The target is the hydrogenase maturation protease from Desulfococcus.

Target sequence: MPGRRKDPGLTPMMLIIAWGNPLRRDDGAGLRLGEMLERLWRERDGDVLHIAVHQLTPELAEDVARDDVSGIVFTDARVISAEGGNAQPGIRVHPLSAKSRALVFGHGLDPATIMACVRLLYHKAPPVWLATVPGVDFNHGEGLSETAEKALSSIPERLRDLGKKTVAGAPVMRNSRGSGGLVS

Starting binder: MVERFFSLLSRASGPDAESYESRFQAILDRAFEDEDLTDEELDELKEEFYQLLDEFEQAVEEAEARR

Predicted complex (target, then binder):
């Protein structure tokens, strides 16, 4: 139990922010990925924060801005086409980039907006990634499609290894100033 | 403060709300897109945001008072 130590919260840790609606089938896949990553990373390093919500809210900026947060992964579902043209059935992981410039405002919060708020209000730009589970069924109902379940059975190694402590407490992430896309 | 902005949006409607939302988005776009902003420049943007909040709140209160 970390609570016995004199220096609580001094160890850098990853923050998982998972969001989605578990009553809309595959829209709950990001929540499931977040749970699985929390278990994996807690077994690996023991220090991880996991926040699960139905939708992103502005208050999350405070969590992202914590001094002991060394990086953030947002987990979500992504709609894949039945066409198969862009239907890559695995979990996709990539940095959230400032160069995307695809902020859509007025439809609710997205990760890029949260990271912009963090930079504006806290002058912080921690590295951030988006991990998405392919989904094909977003009807009312619980439970994930076979497509989503199959993707979750094979979490990419780069996601399993994200934030791994390898040198002097530094998380495993590269891409200096552009990491996370919302960073300053 | 950002949660306060969204609370004002839920209380407001029409073209005024859209104008304030667009101005907030412009501030966020600047903070998001320009990786070279200094702390001082970010503080200036933050001041713009606080001024925007005060203007929006006053506009919402005036509209509610007319009901």
């Amino acid at each position: 139990m970390p609570g016995r130590r004199k220096d609580p919260g001094l160890t850098p840790m990853m923050l998982i922010i998972a969001w989605g609606n578990p009553l809309r089938r595959d829209d709950g896949a990001g929540l499931r990925l977040g749970e699985m990553l929390e278990r994996l990373w807690r077994e690996r390093d023991g220090d991880v924060l996991h926040i699960a919500v139905h939708q992103l809210t502005p208050e999350l900026a405070e969590d992202v801005a914590r001094d002991d947060v060394s990086g953030i992964v947002f987990t979500d579902a992504r709609v894949i086409s039945a066409e198969g043209g862009n239907a890559q059935p695995g979990i996709r992981v990539h940095p959230l980039s400032a160069k995307s410039r695809a902020l859509v405002f007025g439809h609710g919060l997205d990760p890029a907006t949260i990271m912009a708020c963090v930079r504006l209000l806290y002058h912080k730009a921690p590295p951030v990634w988006l991990a998405t589970v392919p989904g094909v069924d977003f009807n009312h109902g619980e439970g994930l499609s076979e497509t989503a379940e199959k993707a979750l059975s094979s979490i990419p190694e780069r996601l399993r290894d994200l934030g791994k402590k390898t040198v002097a407490g530094a998380p495993v992430m590269r891409n200096s100033r552009g990491s996370g896309g919302l960073v300053s | 403060m950002v949660e306060r902005f969204f609370s004002l949006l839920s209380r407001a409607s029409g073209p005024d709300a859209e104008s304030y939302e667009s101005r907030f988005q412009a501030i966020l776009d600047r903070a998001f897109e320009d990786e070279d902003l200094t702390d001082e420049e970010l503080d200036e943007l933050k001041e713009e945001f606080y001024q925007l909040l005060d203007e929006f709140e006053q506009a919402v209160e005036e509209a509610e008072a007319r009901r």

Every structure and outcome here is a computed prediction, not a lab measurement.

## Positions 37 and 45

This variant puts arginine in place of the binder's Leu37, a loop residue grazing target Arg119, and threonine in place of Leu45, which grazes target Leu120 from helix 3. Predicted affinity declines. Thr45 packs against target Leu120, but the backbone hydrogen bonds from binder Ala31 and Asp34 to target Arg119 disappear. Charge repulsion near that arginine may contribute, though neither swap is tested alone.

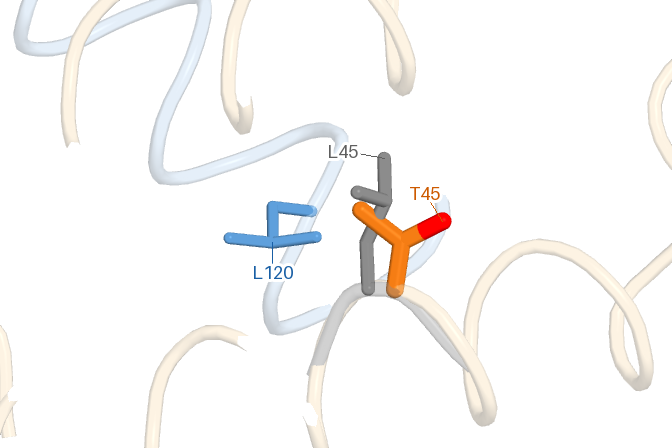
Threonine in place of Leu45 beside target Leu120, with the old side chain gray, the new one orange and the target blue. The close-ups each come from a single predicted structure, whose polar contacts are dashed; the discussion ignores those that don't recur across predictions.

## Position 35

Glutamine goes in place of binder Glu35, a loop residue brushing target Ala98, Lys99 and Arg119. Predicted affinity is similar to the running best. Gln35 makes a backbone hydrogen bond to target Arg119, and the lost charge seems dispensable. The swap is not kept.

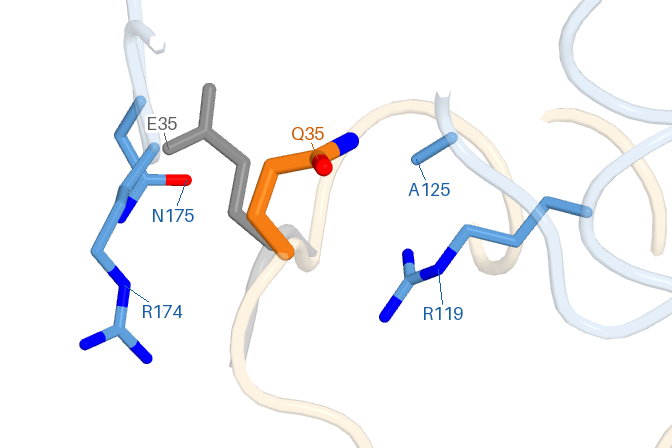
Glutamine in place of Glu35 near target Arg119, with the old binder overlaid on the new pose.

## Position 42

Phenylalanine goes in place of binder Leu42, which rests against target Arg119 and His123 from helix 3. The prediction: a worse binder. The ring keeps both partners, but neighboring binder Asp43 loses its hydrogen bond to target His123, perhaps displaced by the extra bulk.

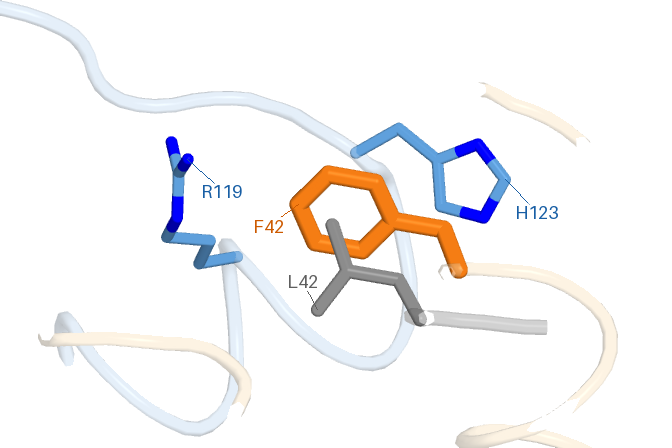
Phenylalanine in place of Leu42, with target Arg119 and His123.

## Position 3

Arginine goes in place of binder Glu3, which lies in helix 1 against target Pro58 and the like-charged Glu59. This makes for an essentially unchanged binder in the prediction. Arg3 forms a salt bridge with target Glu59, but the pose shifts and contacts with target Cys117 and Leu121 are lost, possibly cancelling the benefit. Glu3 stays.

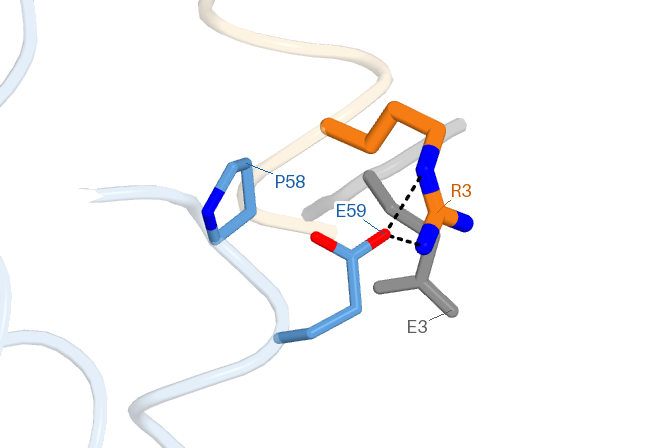
Arginine in place of Glu3, with target Pro58 and Glu59.

## Position 32

Tyrosine goes in place of binder Phe32, which sits in helix 2 against target Ala98, Ala112 and Ala116. The modelled association improves, and this becomes the running best. Tyr32 keeps target Ala98 and Ala116 and reaches Met115, while binder Asp39 gains a hydrogen bond to target His123. The slightly longer side chain may fill this patch better, since its hydroxyl shows no hydrogen bond to the target.

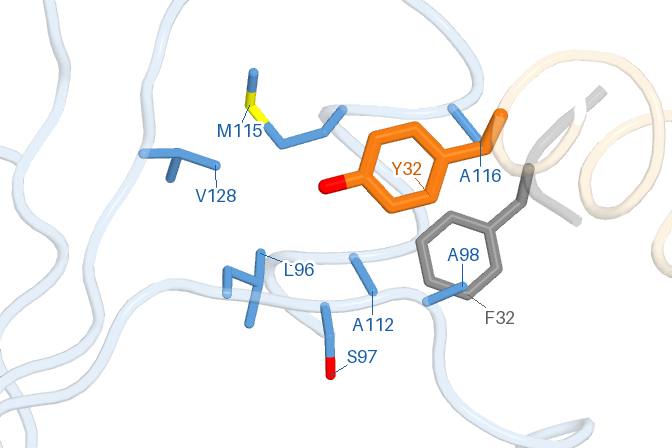
Tyrosine in place of Phe32, among target residues including Ala98, Ala112, Met115 and Ala116.

## Position 14

Proline goes in place of binder Gly14, a loop residue with no stable target contact. For this variant, predicted affinity declines. Pro14 also stays off the target, so direct contacts don't explain the result. Its rigid backbone may disturb the turn between helices 1 and 2.

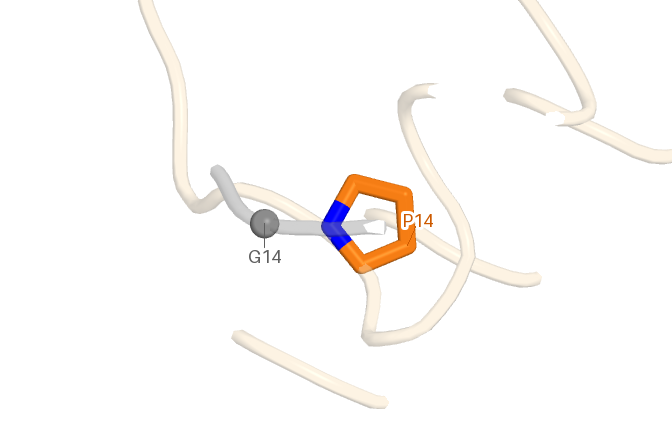
Proline in place of Gly14, with the old binder overlaid on the new pose and no target residue close enough to draw.

## Positions 21 and 25

Helix 2 gets glycine in place of Glu21, which skims target Leu103, Val104 and Phe105, and aspartate in place of Gln25, which skims target Arg101, Ala102 and Thr113. Predicted affinity is higher, and both swaps join Tyr32 in the running best.

Asp25 forms a salt bridge and a backbone hydrogen bond with target Arg101, bonds to the backbone of target Val104, and packs against both and Leu103. Gly21 makes little contact, but binder Phe5 and Leu9 now meet target Val104, and binder Ala17 meets target Phe105. Aspartate plausibly anchors this target loop while glycine makes room, though this variant cannot divide the credit.

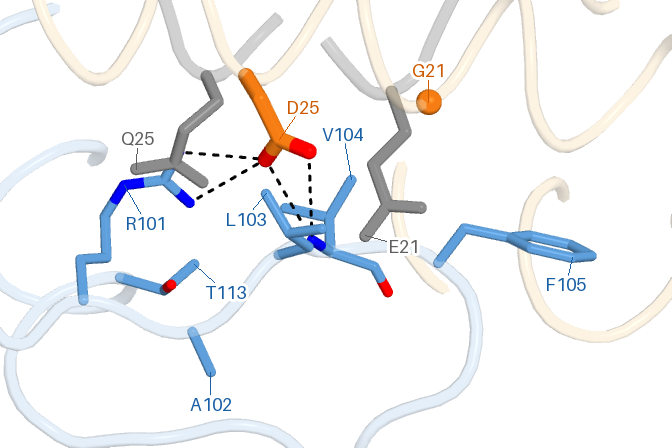
Aspartate in place of Gln25 and glycine in place of Glu21, beside target Arg101 through Phe105 and Thr113.

## Leucine at 25

Leucine goes in place of binder Asp25, the polar partner of target Arg101 and the Val104 backbone. The prediction: a far worse binder. Leu25 touches target Phe105 instead, and binder Phe5 and Leu9 lose target Val104. Nonpolar packing apparently cannot replace the salt bridge and hydrogen bonds.

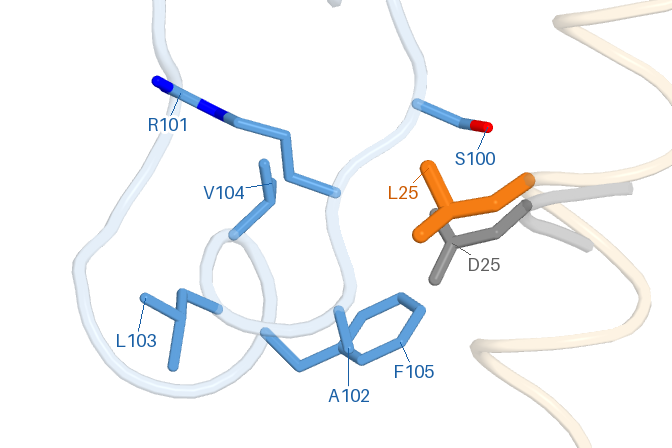
Leucine in place of Asp25, beside target Ser100 through Phe105.

## Position 37

Alanine goes in place of binder Leu37, which only grazes target Arg119. This makes for about the same predicted binding. Ala37 grazes it too, suggesting that leucine's bulk adds little there. The swap is not carried forward.

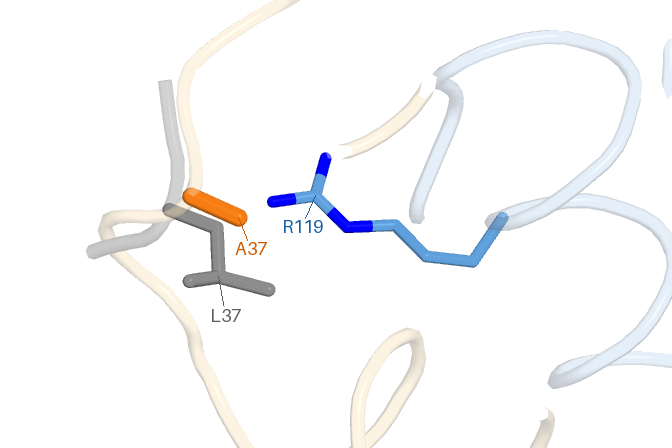
Alanine in place of Leu37, with target Arg119.

## Position 9

Valine goes in place of binder Leu9, which leans on target Val104 from helix 1. The modelled association seems to hold. Val9 touches target Val104 and Phe105, so a smaller hydrophobic side chain appears adequate. Leu9 stays.

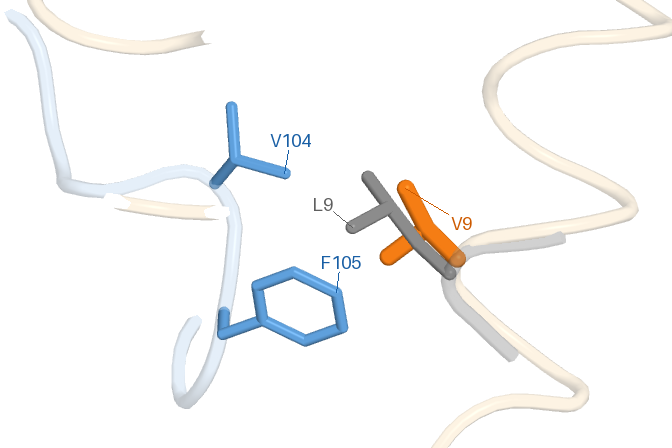
Valine in place of Leu9, with target Val104 and Phe105.

## Glutamate at 25

Glutamate goes in place of binder Asp25, which pairs with target Arg101 and the Val104 backbone. For this variant, predicted affinity falls sharply. Glu25 merely brushes target Leu103, with no salt bridge or hydrogen bonds. Charge alone is not enough: the extra methylene probably carries the carboxylate out of position.

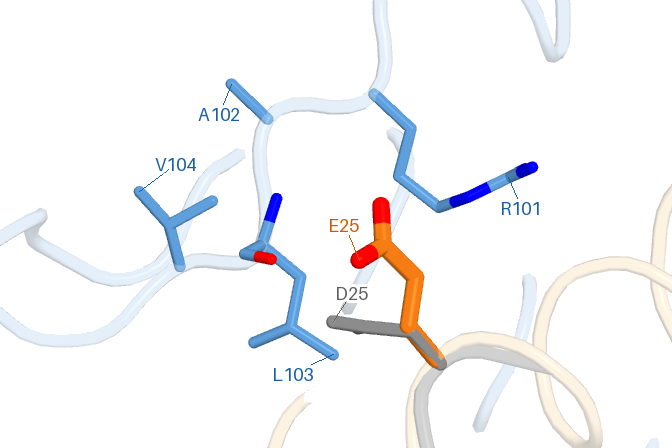
Glutamate in place of Asp25, beside target Arg101 through Val104.

## Valine at 25

Valine goes in place of binder Asp25, which contacts target Arg101, Leu103 and Val104. Predicted affinity is far lower than the running best. Val25 packs against target Leu103 and Phe105, the pose shifts, and binder Phe5 and Leu9 let go of target Val104. A short side chain without polar atoms seems unable to hold the loop.

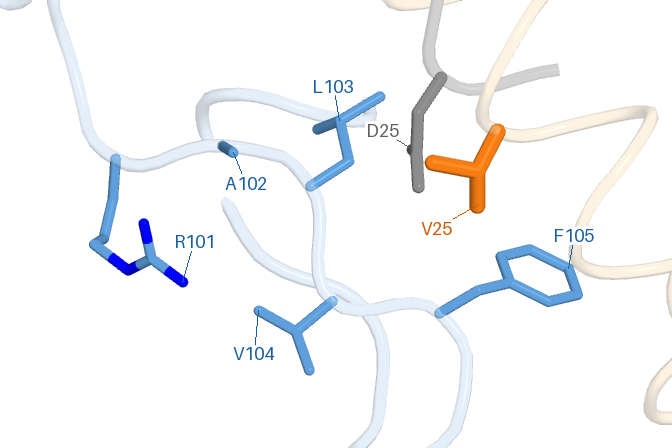
Valine in place of Asp25, beside target Arg101 through Phe105.

## Positions 24 and 28

Helix 2 gets tryptophan in place of Phe24, which brushes target Val104, and glutamine in place of Leu28, which lies against target Arg101, Ala116 and Cys117. The prediction: a much worse binder. Trp24 reaches target Leu120, while Gln28 hydrogen-bonds to target Thr113 and keeps Ala116 but loses Arg101 and Cys117. Either the bulky ring or an amide on a largely nonpolar patch could be responsible.

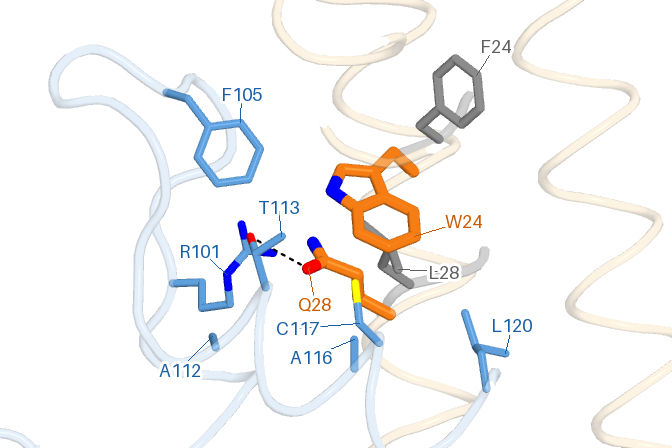
Glutamine in place of Leu28 and tryptophan in place of Phe24, with target residues including Thr113, Ala116, Cys117 and Leu120.

## Serine at 25

Serine goes in place of binder Asp25, whose partners include target Arg101 and the Val104 backbone. This makes for a worse predicted binder, though the drop is smaller than with leucine, glutamate or valine. Ser25 hydrogen-bonds to the backbone of target Arg101 and Leu103 and touches Ala102, but has no salt bridge. A short polar group seems to do part of aspartate's job.

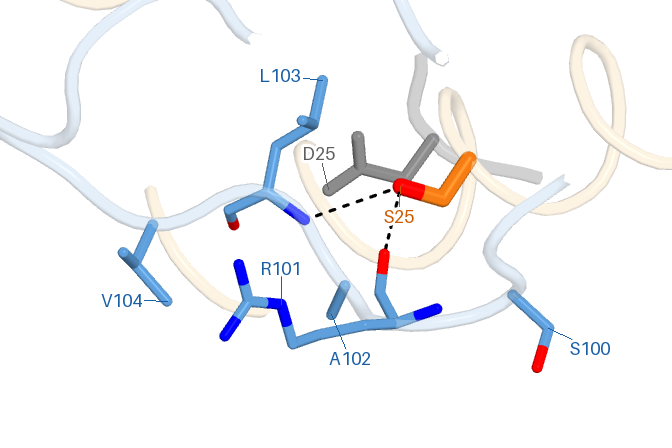
Serine in place of Asp25, beside target Ser100 through Val104.

## Positions 31 and 50

Leucine goes in place of binder Ala31, which touches target Leu120 and makes a backbone hydrogen bond to Arg119, and phenylalanine in place of binder Tyr50, which rests on target Leu121. The modelled association deteriorates sharply. Both keep their contacts, and Leu31 adds packing against target Ala116 and Arg119, yet binder Phe5 and Leu9 lose target Val104. Crowding at 31 is possible, but the contacts don't clearly explain the drop, and neither swap is isolated.

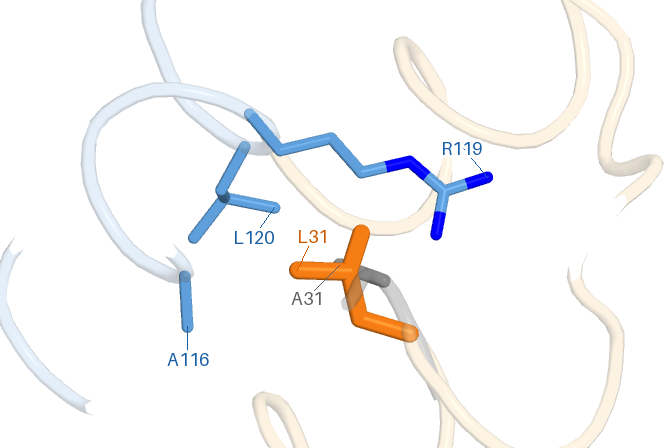
Leucine in place of Ala31, with target Ala116, Arg119 and Leu120.

## The overall best

The best design combines Gly21, Asp25 and Tyr32. It is predicted to bind far better than the starting binder, with a confidently modelled interface.

Final binder: MVERFFSLLSRASGPDAESYGSRFDAILDRAYEDEDLTDEELDELKEEFYQLLDEFEQAVEEAEARR

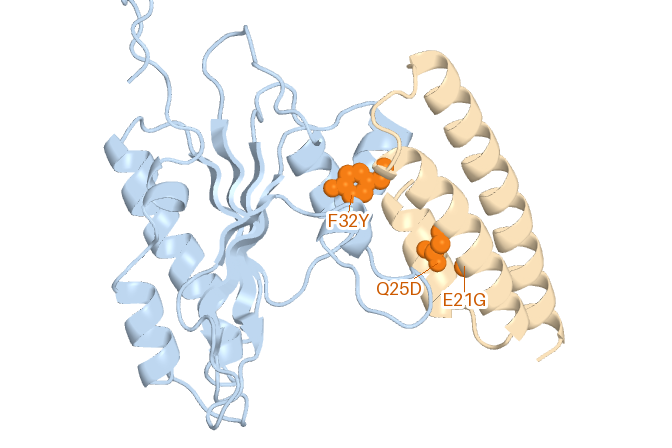
The final complex, with the target pale blue, the binder pale orange and the changed side chains as orange spheres.

## What this target wants

The predictions favor a short, negatively charged side chain at binder position 25, facing the target's Arg101 to Phe105 loop. With glycine at 21, aspartate does best, serine is a partial substitute, and glutamate, leucine and valine do far worse. Nonpolar binder residues at 5 and 9 cover target Val104, with leucine or valine acceptable at 9.

Along the target helix from Ala112 to Leu121, the predictions prefer tyrosine over phenylalanine at binder position 32, in a design that retains Leu28 and the small Ala31. Binder Leu42 and Asp43 meet target His123, binder Lys46, Phe49 and Tyr50 cover target Leu120 and Leu121, and binder Val2 and Phe6 rest on target Pro58.

They disfavor phenylalanine at binder position 42, proline at 14, and the pairs Arg37 with Thr45, Trp24 with Gln28, and Leu31 with Phe50. An added salt bridge at 3 or hydrogen bond at 35 brings no predicted gain.